# Shaping a minibinder against a phosphocarrier protein

The target is the phosphocarrier protein from Eggerthellaceae.

Target sequence: MFSEKVTLVNPQGFHMRPASLIVAEVGKHDATVTIVRDGNEIPGNSLMAMMAAGIKCGEEIEIRAEGPEEEAAGRAIVDFIASGMGD

Starting binder: SKKLFKKVLKAVKSDDEDLIKAVAKEVASRFARAFKKGKYKSKEELVEAFEKKFEKYFKKIKSDKDLERLAKLELKAYKLLMKAVKEIKKEQ

The predicted pose of the binder on its target:
């Protein structure tokens, strides 16, 4: 299982644009991605759940990925978040 | 169905807000009719099916700009669907 913590650095955090890109990226991989925030699990394939969570700039979250492509999926999501999600 | 996906794709590629609204209404209407006919046992089952349909659409679209518009379309459809579900439950 891939597991790595990452901190959001973009001012708006998880808003519609980066959430849509995360859902799309997760879908490219044969792996289940879960975002963990304060012990709460958010499905990486659910736009609605990510928008409802409203994770903000400066929050640290854990990215978990499990499956045949867990390393590629987890790395892609962590690196996207760490880079500021294109903001 | 692939006919619905083609409409969704056309709307998100067009950058046409009125077309996005129209297709969002069509998506919501299809799920609302299915719910009224008893296809789903609960609101939760309906929402799960709705999200799985869009998950498939997200997998097929490559452009970041089109993905953002797909997200907008889904949110509009979801709001309309929840309103329709509320009205259906009032009548039952």
């Amino acid at each position: 299982m891939f597991s790595e913590k990452v901190t959001l650095v973009n001012p708006q955090g998880f808003h519609m644009r980066p959430a849509s890109l995360i859902v799309a990226e997760v879908g490219k991989h044969d792996a289940t991605v879960t975002i963990v925030r304060d012990g709460n699990e958010i499905p990486g394939n659910s736009l609605m759940a990510m928008m409802a969570a409203g994770i903000k700039c400066g929050e640290e979250i854990e990215i978990r990925a499990e499956g045949p492509e867990e390393e590629a999926a987890g790395r892609a999501i962590v690196d996207f978040i760490a880079s500021g999600m294109g903001d | 169905s692939k006919k619905l996906f083609k409409k969704v794709l056309k709307a998100v590629k067009s950058d046409d807000e009125d077309l996005i609204k129209a297709v969002a209404k069509e998506v919501a209407s299809r799920f609302a009719r299915a719910f009224k006919k008893g296809k789903y046992k609960s609101k939760e089952e309906l929402v799960e099916a709705f999200e799985k349909k869009f998950e498939k659409y997200f997998k097929k679209i490559k452009s970041d700009k089109d993905l953002e518009r797909l997200a907008k379309l889904e949110l509009k459809a979801y709001k309309l669907l929840m309103k329709a579900v509320k009205e259906i439950k009032k009548e039952q």

Every structure and every change in binding described here is a computed prediction, not a measurement.

## Binder helices 3 and 4

Problem: Is Glu51Tyr predicted to strengthen or weaken binding?

Solution: To weaken it greatly. Glu51, on binder helix 3, hydrogen-bonds to target Ser46 and rests against Met48. With tyrosine, no reliable complex emerges. The bulky ring may be unable to reproduce that polar contact.

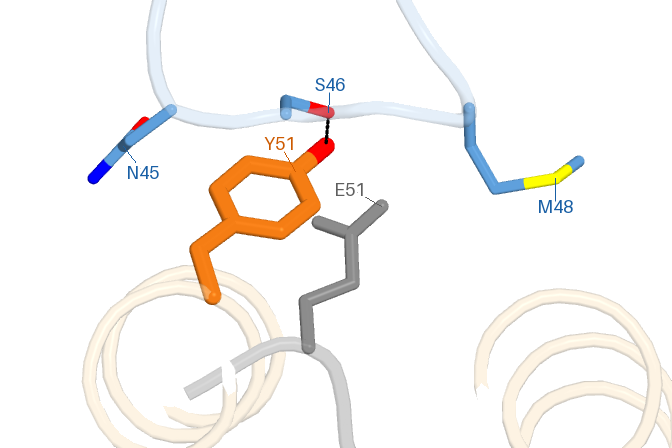
Glu51Tyr near target Asn45, Ser46 and Met48, with the old side chain gray, the new one orange and target residues blue. Only one of the repeated predictions is pictured each time, with dashes for its possible hydrogen bonds; the text goes by what most predictions agree on, which may be fewer bonds.

Problem: True or false: Ala71Glu would cost the binder some predicted binding.

Solution: True, a great deal. Ala71, on helix 4, sits against target Met16 and Leu47. Glutamate leaves the docking uncertain, probably because it pushes a longer, charged side chain into a tight, greasy spot.

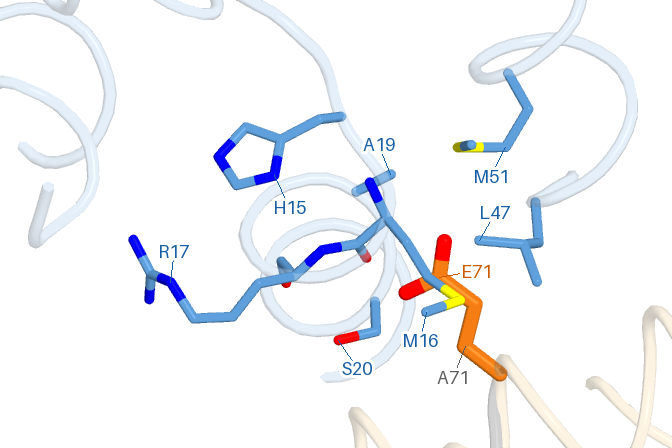
Ala71Glu laid onto the earlier pose, near target Met16, Ser20 and Leu47.

Problem: Should I prioritize Glu68Asp when choosing binders to make?

Solution: No; predicted binding falls sharply. Glu68, on helix 4, lies along target Arg17. Aspartate keeps the charge but is one carbon shorter, and the model cannot place this variant convincingly. Reach may matter here.

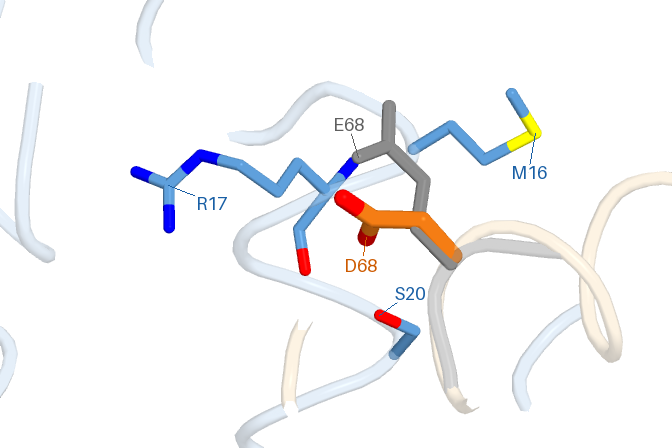
Glu68Asp laid onto the earlier pose, near target Met16, Arg17 and Ser20.

Problem: How does Lys65Asp stack up against the running best on predicted binding?

Solution: Far ahead. Lys65, on helix 4, had no consistent target contact. Asp65 forms a salt bridge with target Arg17, and binder Glu68 gains one too. Replacing a positive charge with a negative one plausibly makes this region more welcoming to arginine. Asp65 joins the running best.

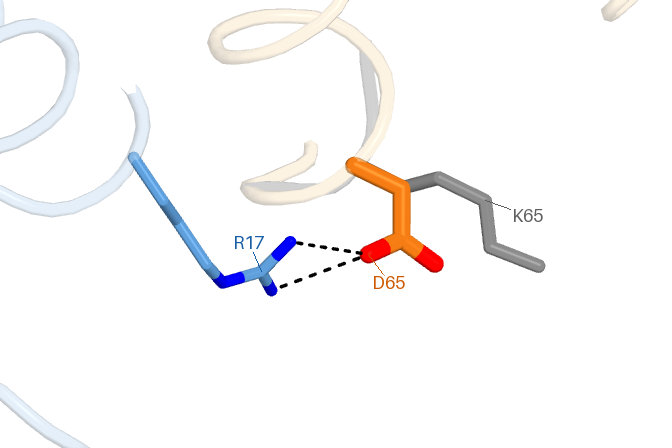
Lys65Asp beside target Arg17.

## Facing target Ser46, Leu47 and their neighbors

Problem: Should Glu51Leu strengthen or weaken modelled binding?

Solution: Weaken it, by a wide margin. Leucine still touches target Met48 but cannot hydrogen-bond to Ser46. Together with the tyrosine result, this suggests that position 51 depends on glutamate's polar tip.

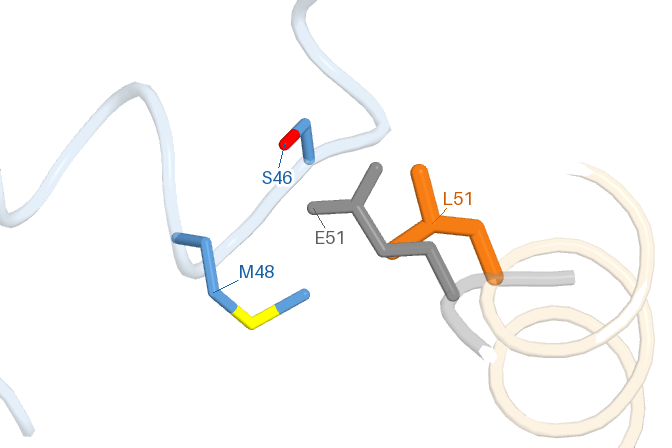
Glu51Leu beside target Ser46 and Met48.

Problem: True or false: Phe58Trp is expected to lose some binding.

Solution: True. Phe58, on helix 3, covers target Ser20, Val23 and Ala24. Tryptophan keeps these and reaches Leu47, but binder Glu55 loses its hydrogen bond and packing with target Asn45, and binder Lys59 leaves target Gly27. The larger ring may nudge helix 3 away.

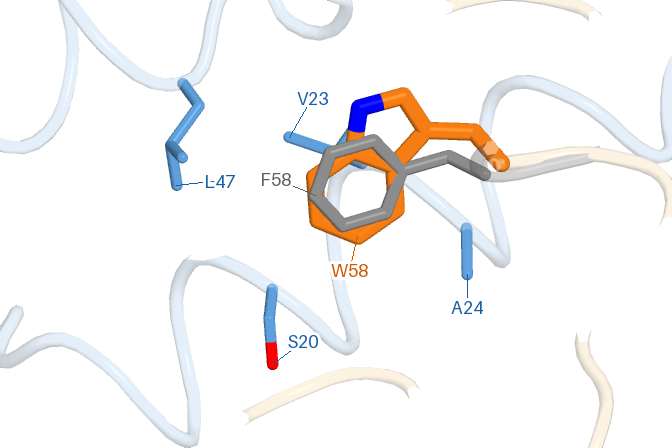
Phe58Trp among target Ser20, Val23, Ala24 and Leu47.

Problem: Does Ala71Tyr deserve priority for making?

Solution: No; computed binding drops steeply. Where alanine fits against target Met16 and Leu47, tyrosine yields no dependable arrangement. Since an uncharged residue fares poorly too, size is the likely problem.

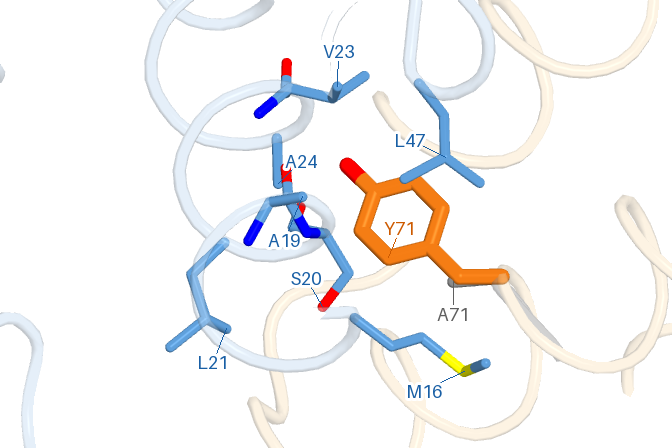
Ala71Tyr laid onto the earlier pose, near target Met16, Ser20 and Leu47.

## Along the target helix from Arg17 to Gly27

Problem: With Asp65 present, how does Glu68Asp compare with the running best?

Solution: Far behind in predicted binding. Asp68 still touches target Arg17 but loses the salt bridge that Glu68 makes. The shorter side chain apparently cannot position its charge as well.

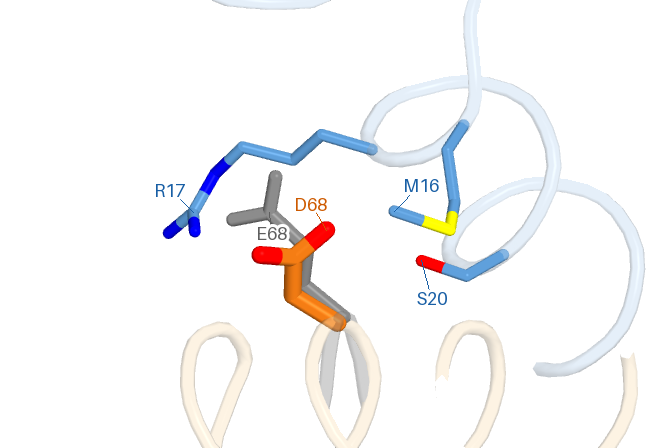
Glu68Asp near target Met16, Arg17 and Ser20.

Problem: Is Lys59Thr predicted to tighten or loosen binding?

Solution: Neither; it stays about the same. Both residues touch target Gly27 from helix 3, so lysine's length and charge seem dispensable. The running best keeps Lys59.

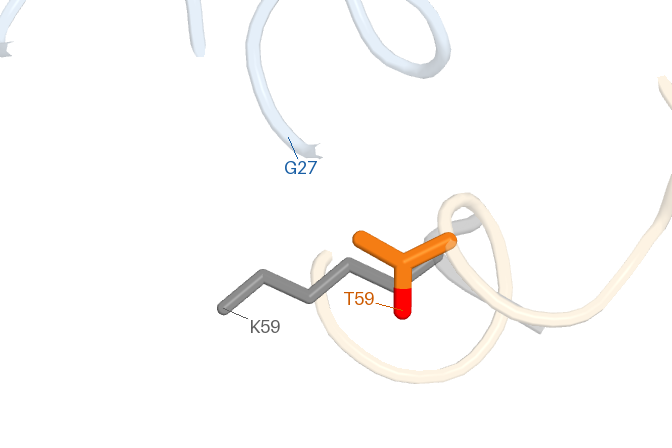
Lys59Thr beside target Gly27.

Problem: True or false: Glu68Lys would reduce modelled binding.

Solution: True, severely. Lysine removes the acid that pairs with target Arg17, and no credible complex is found. Repulsion between the two positive charges is a likely contributor.

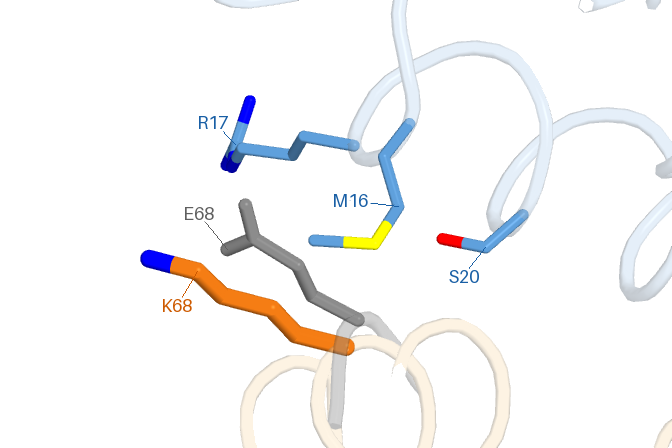
Glu68Lys near target Met16, Arg17 and Ser20.

Problem: Should I move Leu67Ile up my list of binders to make?

Solution: No particular reason; expected binding is essentially unchanged. Leu67, on helix 4, nestles against target Leu21 and Ala24. Isoleucine keeps both and adds Ser20, while binder Phe58 loses Ser20. It looks like an even trade, and Leu67 stays.

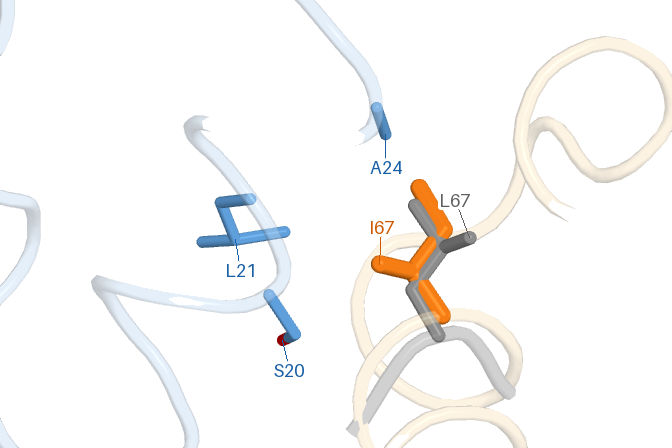
Leu67Ile among target Ser20, Leu21 and Ala24.

Problem: Where does Asp64Lys stand against the running best?

Solution: Behind it in predicted binding. Either residue touches target Leu21 from helix 4, so the contacts do not explain the loss. A positive charge near target Arg17 may be unwelcome.

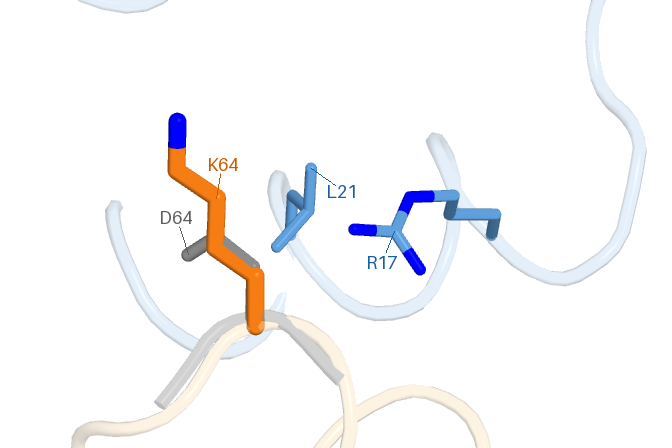
Asp64Lys near target Arg17 and Leu21.

## Across the target face from Met16 to Asn45

Problem: Does the model expect Ala71Gly to strengthen or weaken binding?

Solution: To strengthen it greatly. Alanine pressed against target Met16 and Leu47, whereas glycine only grazes them and Ser20. Binder Glu51 also loses its packing against target Met48. The contacts alone do not explain the gain, but removing the methyl group may relieve crowding. Gly71 joins Asp65 in the running best.

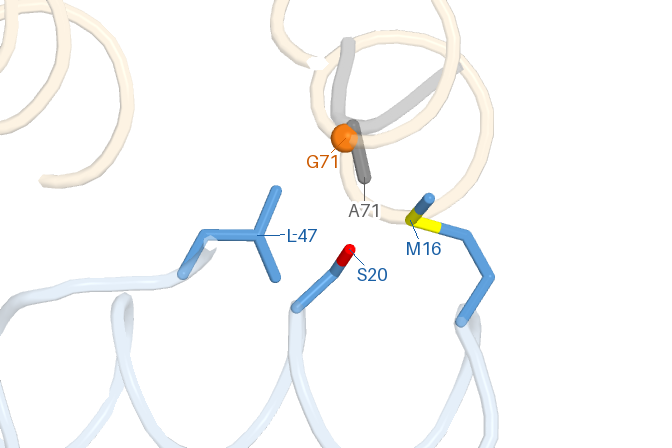
Ala71Gly near target Met16, Ser20 and Leu47.

Problem: True or false: with Gly71 in place, Leu67Ile would sacrifice predicted binding.

Solution: False; it is roughly retained. Isoleucine again adds target Ser20 to the Leu21 and Ala24 contacts. Either hydrophobic shape seems to serve, and leucine remains.

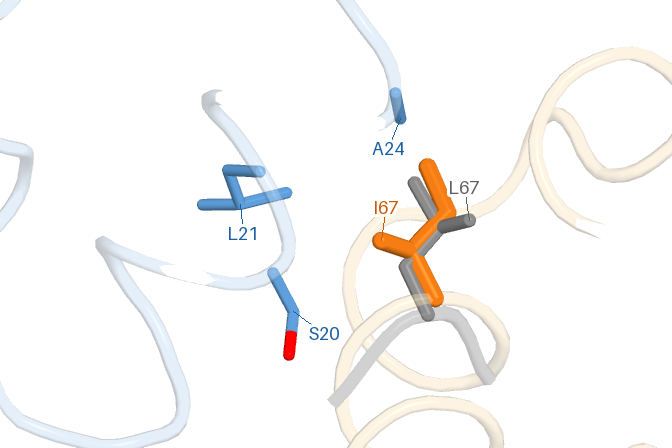
Leu67Ile beside target Ser20, Leu21 and Ala24.

Problem: Should I prioritize making Gly71Gln?

Solution: No; modelled binding falls a long way. Glycine just brushes target Met16, Ser20 and Leu47, and with glutamine the binder finds no settled placement. Like glutamate and tyrosine, it probably needs more room than exists.

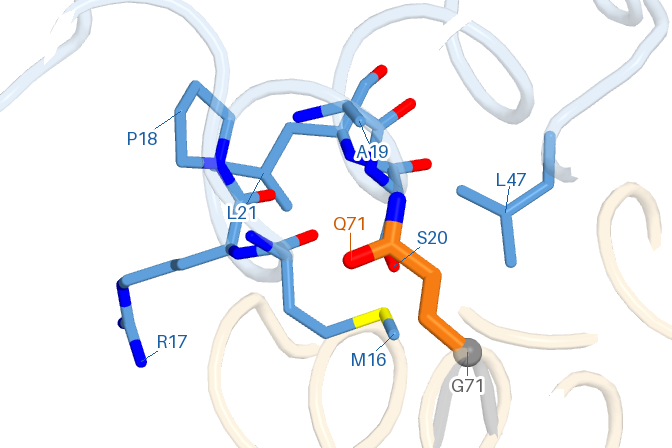
Gly71Gln laid onto the earlier pose, near target Met16, Ser20 and Leu47.

Problem: How does Leu75Tyr measure up to the running best?

Solution: Roughly level in predicted binding. Both side chains lie against target Met16 and Met48 from helix 4. This position appears to have room for a ring without benefiting from one, so Leu75 stays.

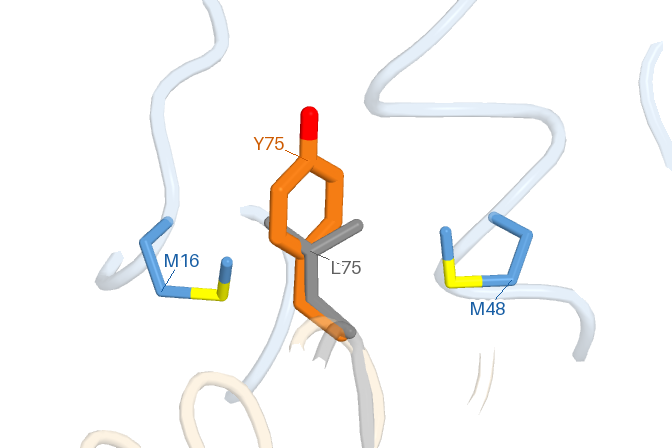
Leu75Tyr beside target Met16 and Met48.

Problem: Is Lys72Pro predicted to help or hinder binding?

Solution: To hinder it greatly. Lys72 only skims target Met16, yet proline leaves the complex poorly defined. Proline lacks the backbone hydrogen that a helix needs, so it probably distorts helix 4.

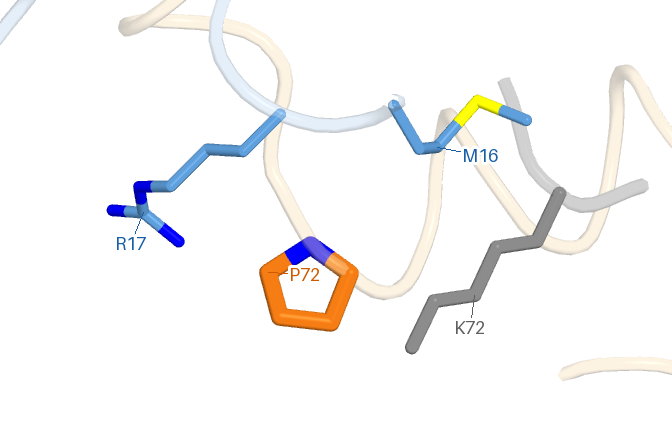
Lys72Pro laid onto the earlier pose, near target Met16 and Arg17.

Problem: True or false: Glu55Tyr would give up some computed binding.

Solution: False; it gains. In the running best, Glu55 on helix 3 touches only target Asn45. Tyrosine keeps that contact and extends to Val23 and Gly27. Binder Glu51 also regains its packing against target Met48, and binder Phe58 reaches target Leu47. The ring plausibly covers surface that glutamate left open, and Tyr55 is carried forward.

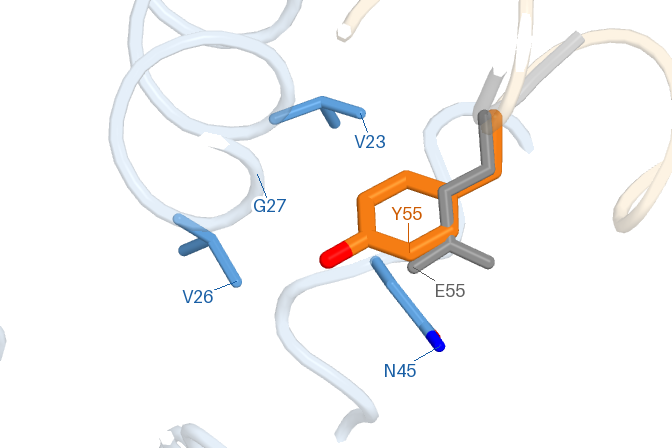
Glu55Tyr among target Val23, Val26, Gly27 and Asn45.

## What this target wants from a binder

The best design combines the substitutions Lys65Asp, Ala71Gly and Glu55Tyr. It has a confidently modelled interface and is predicted to bind far better than the starting binder.

Final binder: SKKLFKKVLKAVKSDDEDLIKAVAKEVASRFARAFKKGKYKSKEELVEAFEKKFYKYFKKIKSDDDLERLGKLELKAYKLLMKAVKEIKKEQ

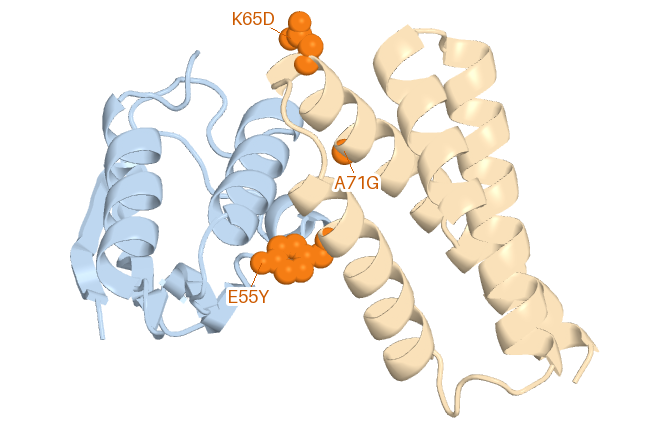
The final complex, with the target pale blue, the binder pale orange and the substituted positions as orange spheres.

The predictions favor acids around target Arg17. Binder Asp65 and Glu68 form salt bridges with it, and position 68 seems to need glutamate's length. Nearby, aspartate is preferred to lysine at 64. They also favor binder Glu51, which in the final model hydrogen-bonds to target Ser46 and the backbone of Met48.

Between these polar anchors, the predictions reward packing of the right size. They favor binder Tyr55 over target Val23, Gly27 and Asn45, Phe58 over target Ser20, Val23, Ala24 and Leu47, and glycine at 71, where space appears scarcest. Binder position 67 accepts leucine or isoleucine, 75 leucine or tyrosine, and 59 lysine or threonine. Binder Glu74 and Tyr78 also touch target Met48, but were never varied.

The predictions argue against larger side chains at binder position 71, tryptophan at 58, leucine or tyrosine at 51, aspartate at 68, lysine at 64, 65 or 68, and proline at 72 within helix 4.